# Minibinder mutations against an acorn worm phospholipase A2

The target is basic phospholipase A2 PA-9C-like isoform X1 from Ptychodera flava.

Target sequence: MAFRTVARHKVLGLLFGLCFLTTHCFAEEDNTELEDEVSEETVGAQNLLQFGGMILCTTRRNPLDYNNYGCYCGKGGSGRAVDGVDRCCETHDRCYSNAIKNHGCPSWYVYVASYNAVCTRCLPLWSYGFHHRRKCKHAVCQCDSEAAKCFARNTYNRSYKGYDKKKNC

Starting minibinder: DEELFRLYQENDINFKKLVRAFKRKDAAKAQKYYDKIIAILKEISAKYGHDEESRAFFAGIMEQITEQVNKKMAKL

The predicted pose of the binder on its target:
């Protein structure tokens, strides 16, 4: 079984693609466990579409508009947030960090966890039954829900799309 | 956009049905909902993928879904 590197790259590439919608893009962990657990609980990129669906539900804006925006939306996260939308992304990053620290999320899992929601309404913890990751799934749902609502409350400024993070952050 | 919202909602339902089909080992329904998911993702990419980054995102999603579905189908 000598293909752990290949599996690592495939999952890592998809996770980096997903970082459009979050600011955490690292895969320092062994991807073998990630690939097996993802295969059991979800069908590929289902979780990628769930956050996008929340954003669409609240903002009616194409979710990809919130990728590569300001200093915190998309890949990376440093410097001073440029506006309210960017602060939403900064807060979302911290929310994922808290889920890892306090809600039983392995660091890689926050990017692949599926959850139970209707629009931005996260279903109760019991909707997961006795799933061993139920607290983590619920926490990730809450992070995504709050970010989607935050985007809806803040003015989108097209000048911050494609922002030069290396120069200005 | 109301159409983009409805496409996302329809696919949320299709994903749930696809997962259920695999739990029940129903290959015909699994194929049916996989086909619907891919068709909707192609439609979203064609109508709303305004730049190369957006189109690449949907292509990557479809590739990942196809790989996982093929793995699960082989186990049925």
């Amino acid at each position: 079984m000598a293909f752990r590197t290949v599996a690592r790259h495939k999952v890592l590439g998809l996770l980096f693609g997903l970082c459009f919608l979050t600011t955490h893009c690292f895969a320092e962990e062994d991807n073998t466990e990630l690939e097996d657990e993802v295969s059991e609980e979800t069908v590929g990129a289902q979780n990628l579409l769930q956050f996008g669906g929340m954003i669409l539900c609240t903002t009616r804006r194409n979710p990809l508009d919130y990728n590569n925006y300001g200093c915190y939306c998309g890949k990376g996260g440093s410097g001073r947030a440029v506006d309210g939308v960017d602060r939403c992304c900064e807060t979302h990053d911290r929310c994922y960090s808290n889920a890892i620290k306090n809600h039983g999320c392995p660091s890689w899992y926050v990017y692949v966890a599926s959850y139970n929601a209707v629009c931005t309404r996260c279903l109760p913890l019991w909707s997961y039954g006795f799933h061993h990751r139920r607290k983590c799934k619920h926490a990730v749902c809450q992070c995504d829900s709050e970010a989607a609502k935050c985007f809806a409350r803040n003015t989108y400024n097209r000048s911050y799309k494609g922002y030069d993070k290396k120069k200005n952050c | 956009d109301e159409e983009l919202f409805r496409l996302y909602q329809e696919n949320d339902i299709n994903f749930k049905k696809l997962v259920r089909a695999f739990k029940r080992k129903d290959a015909a329904k699994a194929q049916k909902y996989y086909d619907k998911i891919i068709a909707i993702l192609k439609e979203i990419s064609a109508k709303y993928g305004h730049d190369e980054e957006s189109r690449a995102f949907f292509a990557g999603i479809m590739e990942q879904i196809t790989e996982q579905v093929n793995k699960k189908m082989a186990k049925l």

All structures and outcomes here are computed predictions, and none has been tested experimentally.

## Trial 1: p.Leu4Pro + p.Phe5Met + p.Tyr8Arg

These residues sit in binder helix 1, with unknown partners because the starting design cannot be placed reliably on the target. Does replacing them improve binding?

Prediction: No, it makes binding worse. Placement remains uncertain. Proline may disrupt the helix, but losing aromatic side chains could also matter.

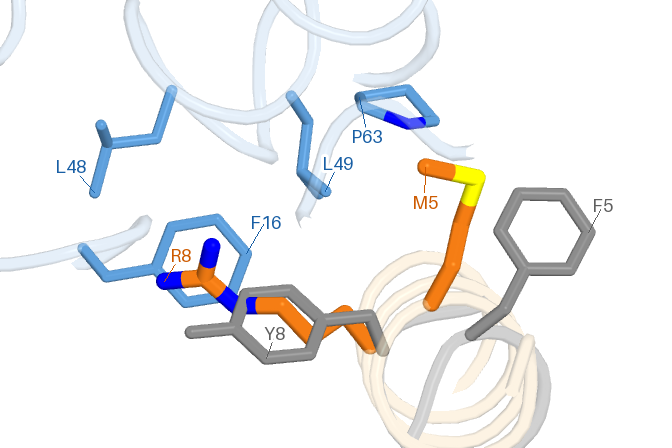
p.Tyr8Arg and p.Phe5Met near target Leu48, Leu49 and Pro63, with the old binder overlaid on the new pose (old side chains gray, new orange, target residues blue). Only one of the repeated predictions is pictured each time, with dashes for its possible hydrogen bonds; the text counts only contacts that most of the models share.

## Trial 2: p.Ile61Gln + p.Gln64Thr

Ile61 and Gln64, in binder helix 3, likewise have no assignable contacts. Is this pair of mutations an upgrade?

Prediction: No, more of a sidegrade. There is still no dependable interface to interpret, and the starting design remains the current lead.

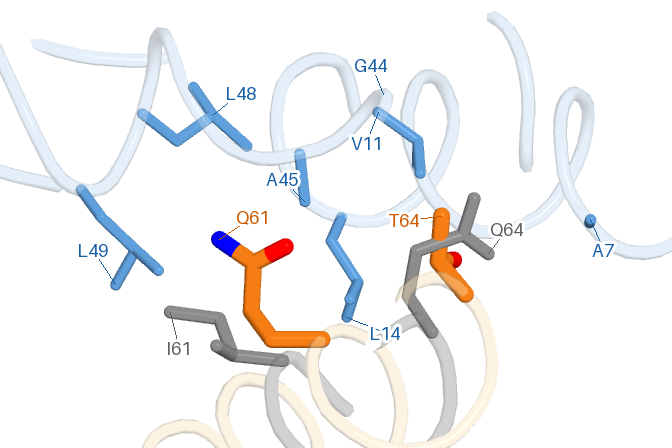
p.Ile61Gln and p.Gln64Thr with target Gly44, Ala45, Leu48 and Leu49.

## Trial 3: p.Asp1Gln + p.Leu41Tyr

Asp1 begins the binder and Leu41 lies in helix 2, neither with known partners. Do these mutations make a better or a worse binder?

Prediction: A worse binder. Its placement is too uncertain for contacts to explain why.

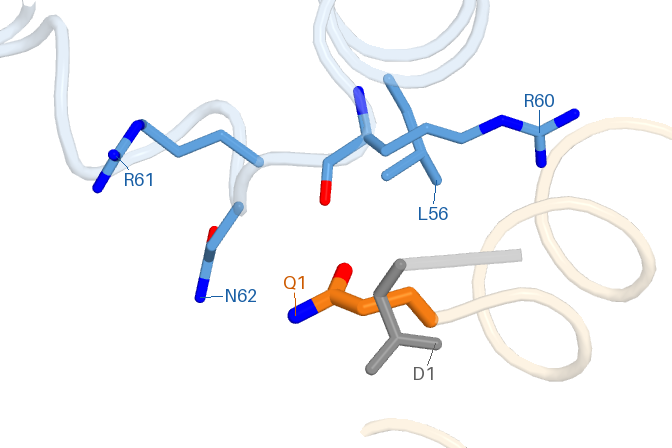
p.Asp1Gln with target Leu56, Arg60, Arg61 and Asn62.

## Trial 4: p.Phe57Leu

Phe57, in binder helix 3, has no established contacts either. What does exchanging its aromatic ring for leucine do to affinity?

Prediction: It raises it greatly, and this variant becomes the current lead. The binder now takes a definite position, with Leu57 grazing target Leu64 and Asn67. Such light contact suggests that the benefit comes from removing an ill-fitting ring.

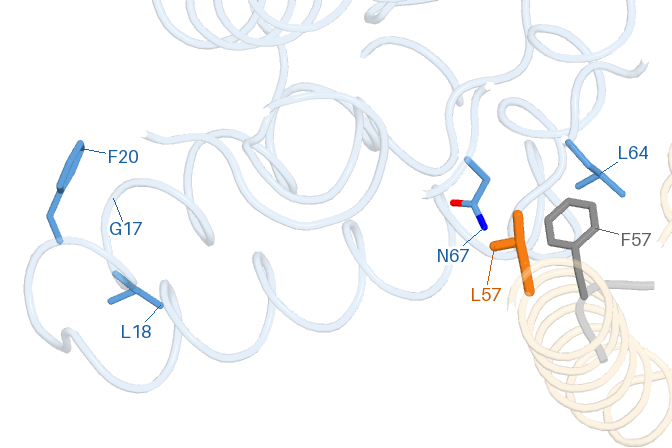
p.Phe57Leu with target Leu64 and Asn67.

## Trial 5: p.Gln64Arg + p.Ile65Arg

In binder helix 3, Gln64 rests against target Gly44, while Ile65 skims target Val43, Gly44, Ala45 and Leu49. Does the double-arginine variant bind more tightly than the current lead?

Prediction: No, about as tightly. The binder shifts, and its Arg65 hydrogen-bonds to target Gln46 and the Val43 backbone, while Arg64 brushes target Ala45. Other contacts form too, but binder Phe15 and Ile61 lose their packing against target Leu49, so gains and losses may cancel.

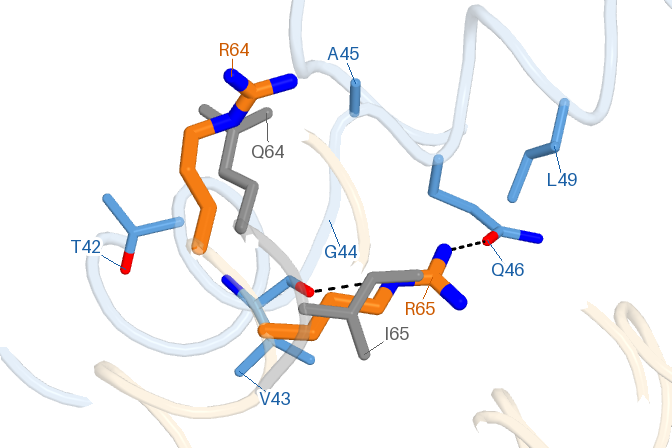
p.Gln64Arg and p.Ile65Arg with target Val43, Gly44, Ala45 and Gln46.

## Trial 6: p.Glu53Ser + p.Gln64Ser

Glu53, early in binder helix 3, lies against target Asn68 and hydrogen-bonds to it; Gln64 meets target Gly44. With serine at both positions, does the binder attach better?

Prediction: Yes, it attaches better, and both mutations are kept. In a shifted pose, Ser53 hydrogen-bonds to target Asn67 and still contacts Asn68, while Ser64 grazes target Gly44 and Ala45. Smaller side chains may suit these target loops, outweighing a lost salt bridge between binder Lys75 and target Asp36.

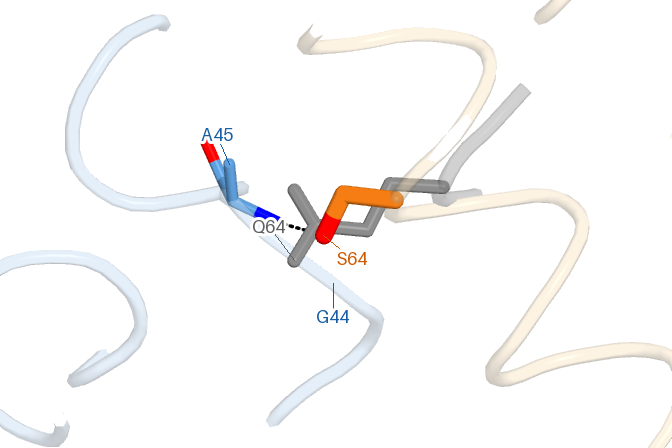
p.Gln64Ser with target Gly44 and Ala45.

## Trial 7: p.Asp1Glu + p.Lys23Arg + p.Leu57Val

Binder Asp1 brushes target Arg60, Lys23 in helix 1 has no lasting partner, and Leu57 leans on target Asn67. Do these conservative mutations improve binding?

Prediction: No, they make binding far worse. Glu1 forms a backbone-to-backbone hydrogen bond with target Arg60, Arg23 stays unengaged, and Val57 scarcely reaches target Asn67. Valine, shorter and less suited to helices, is a plausible but unisolated cause.

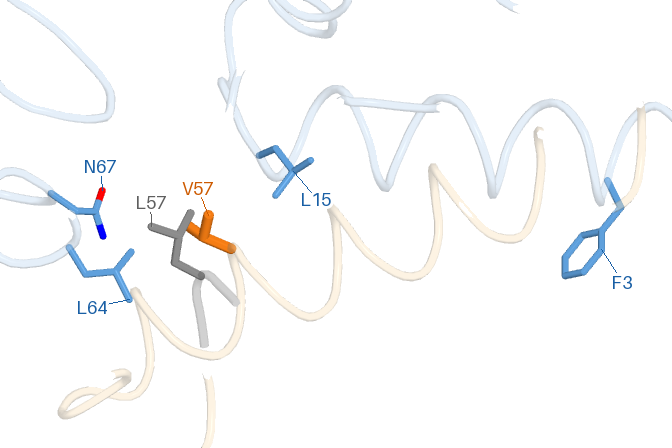
p.Leu57Val with target Leu15, Leu64 and Asn67.

## Trial 8: p.Gln68Glu

Gln68, in binder helix 3, lightly contacts target Ser39 and Gly44. Is negatively charged glutamate an upgrade?

Prediction: No, a sidegrade. The binder shifts and Glu68 settles against target Ser39 and Val43. The cost of partly burying a charge may offset the closer fit.

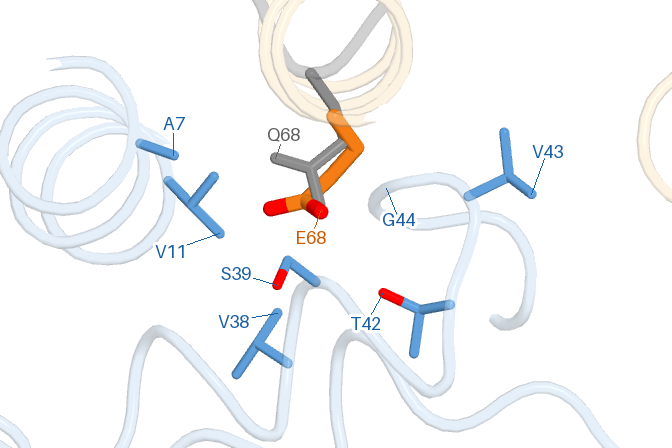
p.Gln68Glu with target Ser39, Val43 and Gly44.

## Trial 9: p.Lys23Glu + p.Ile61Leu

Binder Lys23 has no regular partner, whereas Ile61 nestles against target Leu48 and Leu49. Does this pair of mutations give a better or a worse binder?

Prediction: A worse binder. Leu61 meets target Ala45 and Leu49, the pose moves, and binder Phe58 loses its contact with Leu49. Either the charge reversal or the altered branching could be responsible.

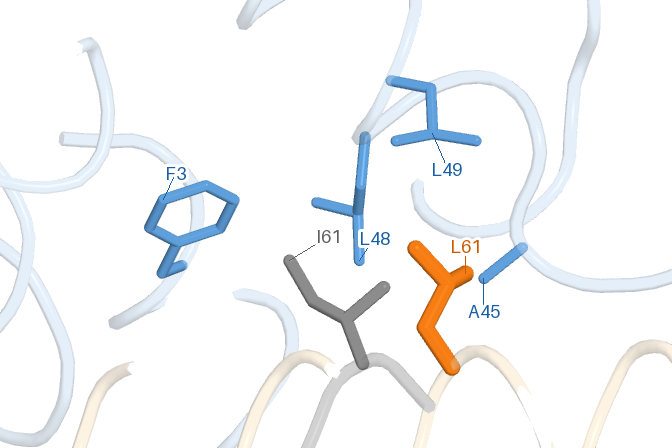
p.Ile61Leu with target Ala45, Leu48 and Leu49.

## Trial 10: p.Asp1Trp

The binder's terminal Asp1 only skims target Arg60. What does a bulky tryptophan here do to affinity?

Prediction: It reduces it. Trp1 lies against target Leu56 and Arg60, and binder Leu57 gains contact with target Leu14. These added contacts do not explain the decline.

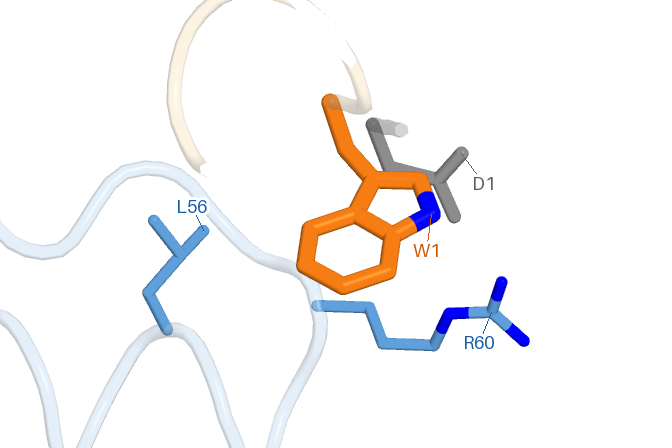
p.Asp1Trp with target Leu56 and Arg60.

## Trial 11: p.Tyr8Phe + p.Phe15Tyr + p.Ile65Thr

In binder helix 1, Tyr8 covers target Gly52, Gly53 and Leu56, and Phe15 meets target Gln46 and Leu49. Binder Ile65 grazes the target's Val43–Ala45 loop and Leu49. Does the triple variant bind more tightly than the current lead?

Prediction: No, far less tightly. As the binder shifts, Phe8 trades target Gly53 for Leu49 and Pro63, Tyr15 adds target Val43, and Thr65 brushes only target Val43 and Gly44. Rearranging hydroxyl groups on this largely nonpolar surface may spoil the fit, though no single mutation can be blamed.

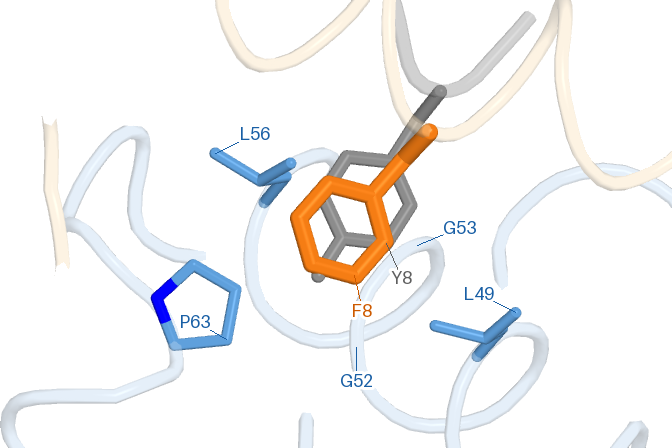
p.Tyr8Phe with target Leu49, Gly52, Gly53, Leu56 and Pro63.

## Trial 12: p.Phe58Met + p.Gln68Ser

In binder helix 3, Phe58 presses against target Leu49 and Leu64, and Gln68 skims target Ser39 and Gly44. Does the binder attach better after these mutations?

Prediction: Yes, it attaches better, and both join the current lead. Met58 retains only target Leu64, while Ser68 contacts target Val43 and hydrogen-bonds to the Gly44 backbone. Serine may anchor this loop, although methionine's flexibility could also help.

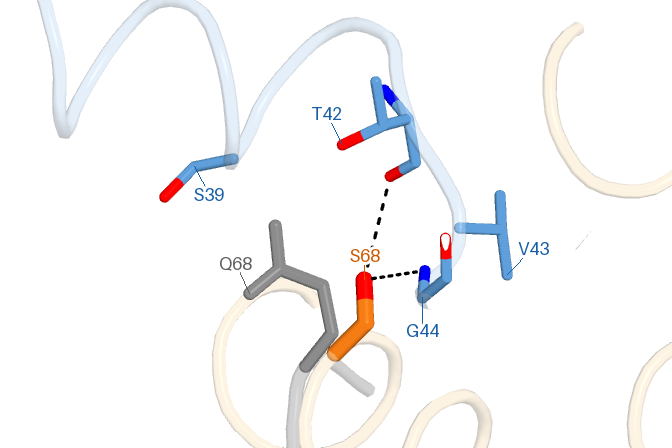
p.Gln68Ser with target Ser39, Thr42, Val43 and Gly44.

## Trial 13: p.Leu41Ala + p.Val69Phe + p.Lys72Gln

Binder Leu41 contacts target Leu49. In helix 3, Val69 brushes target Val43, and Lys72 hydrogen-bonds to the backbone of target Ser39 and Thr42. Does changing all three improve binding?

Prediction: No, it makes binding worse. Neither Ala41 nor Phe69 holds a target contact, and Gln72 keeps the Thr42 bond but loses the one to Ser39. Both nonpolar and polar losses may contribute.

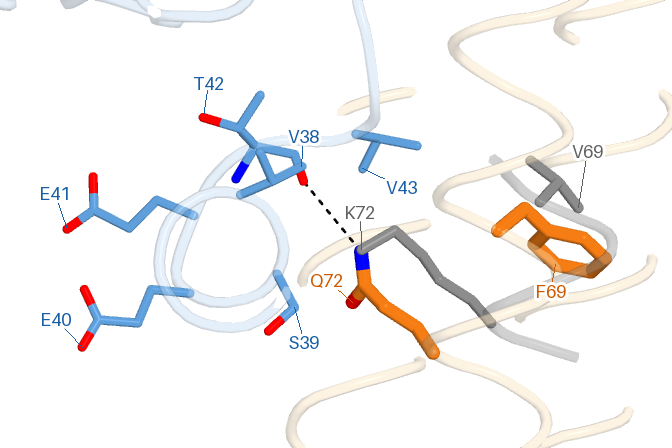
p.Val69Phe and p.Lys72Gln with target Ser39, Thr42 and Val43.

## Trial 14: p.Leu18Phe + p.Leu57Lys

Leu18, in binder helix 1, rests on target Val43, and Leu57 on target Asn67. Is replacing these leucines an upgrade?

Prediction: No, a large downgrade. The binder can no longer be placed reliably. A charge at position 57 or crowding at position 18 could explain this.

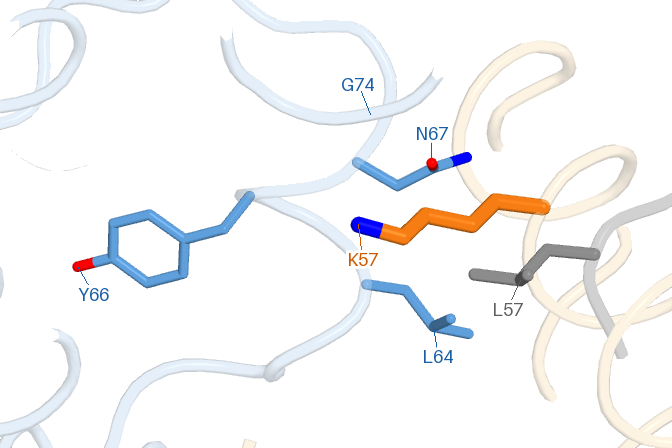
p.Leu57Lys, overlaid on the earlier design's pose, with target Leu64, Tyr66 and Asn67.

## Trial 15: p.Phe15Leu + p.Ser53Leu

Binder Phe15 spans target Val43, Gln46 and Leu49. Ser53 contacts target Asn68 and hydrogen-bonds through its backbone to target Asn67. Do leucines here make a better or a worse binder?

Prediction: A much worse binder. Its Leu15 retains only target Gln46, and Leu53 only target Asn68. Binder Tyr8, Tyr48 and Ser54 also lose contacts with target Leu49, Asn62 and Lys161, respectively, suggesting that the disturbance spreads across the interface.

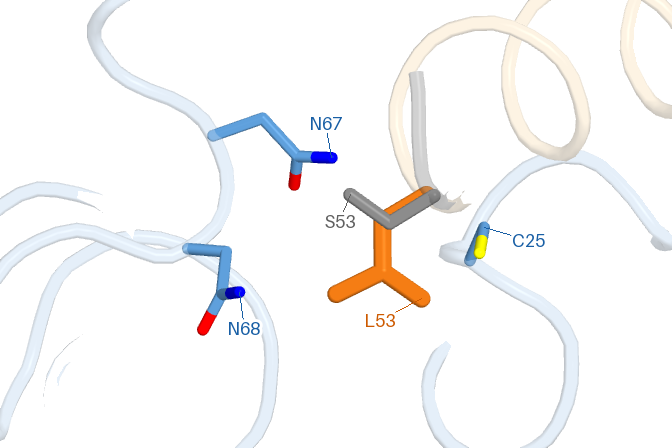
p.Ser53Leu near target Asn67 and Asn68, with the old binder overlaid on the new pose.

## Trial 16: p.Asp1Met + p.Val19Lys + p.Glu67Asn

In the current lead, Asp1 and helix 3's Glu67 lack persistent partners, while helix 1's Val19 grazes target Glu41 and Val43. What do these mutations do to affinity?

Prediction: They raise it, and all three are kept. Met1 lies against target Leu56 and Asn62. Lys19 contacts target Val43 and hydrogen-bonds to Gln46 and Ser114, while binder Asn67 stays unengaged. Longer reach at positions 1 and 19 probably helps, but their contributions cannot be separated.

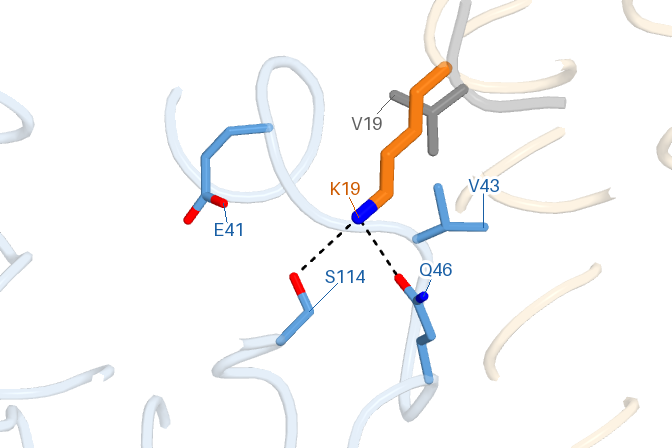
p.Val19Lys with target Glu41, Val43, Gln46 and Ser114.

## Trial 17: p.Ile61Leu

Binder Ile61 still sits against target Leu48 and Leu49. Does the leucine variant bind more tightly than the current lead?

Prediction: No, about as tightly, so isoleucine stays. Leu61 contacts target Ala45 and Leu49, while binder Leu57 picks up target Leu48, perhaps compensating. This hints that p.Lys23Glu hurt trial 9, although the surrounding sequence has since changed.

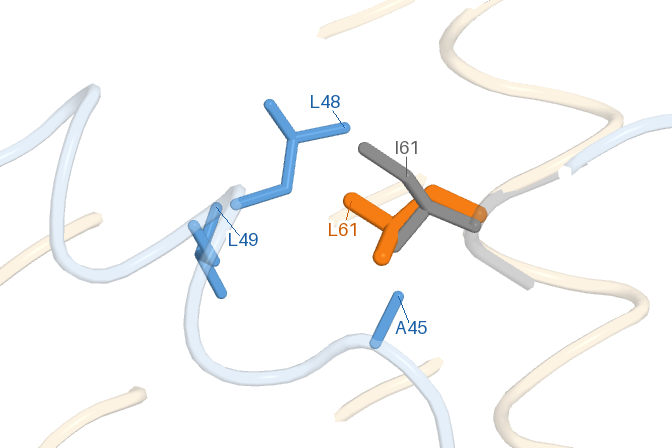
p.Ile61Leu with target Ala45, Leu48 and Leu49.

## What the predictions favor

The best design comes from trial 16 and is predicted to bind far better than the start. It carries p.Asp1Met + p.Val19Lys + p.Glu53Ser + p.Phe57Leu + p.Phe58Met + p.Gln64Ser + p.Glu67Asn + p.Gln68Ser.

Final sequence: MEELFRLYQENDINFKKLKRAFKRKDAAKAQKYYDKIIAILKEISAKYGHDESSRALMAGIMESITNSVNKKMAKL

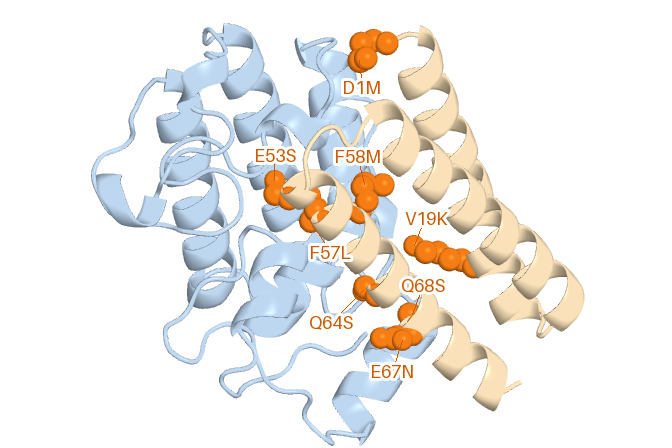
The final complex, with the target pale blue, the binder pale orange and mutated side chains as orange spheres.

The predictions favor a nonpolar center over target Val43, Leu48, Leu49, Leu56 and Leu64. The binder supplies aromatic Tyr8 and Phe15, aliphatic Leu18, Leu41 and Ile61 (or leucine), and flexible Met1 and Met58. Its Leu57, now against target Leu15 and Asn67, has the clearest individual support.

Around that center, they favor small polar serines at binder positions 53, 64 and 68 beside the target's loops, and long hydrogen-bond donors at 19 and 72. Binder Asp51, Lys71 and Lys75 add salt bridges to target Lys161, Glu35 and Asp36, respectively.

They disfavor phenylalanine at binder position 57 and tryptophan at 1. With less certainty, because the mutations came in groups, they also argue against valine or lysine at 57, proline in helix 1, and replacing Tyr8, Phe15 or Leu41.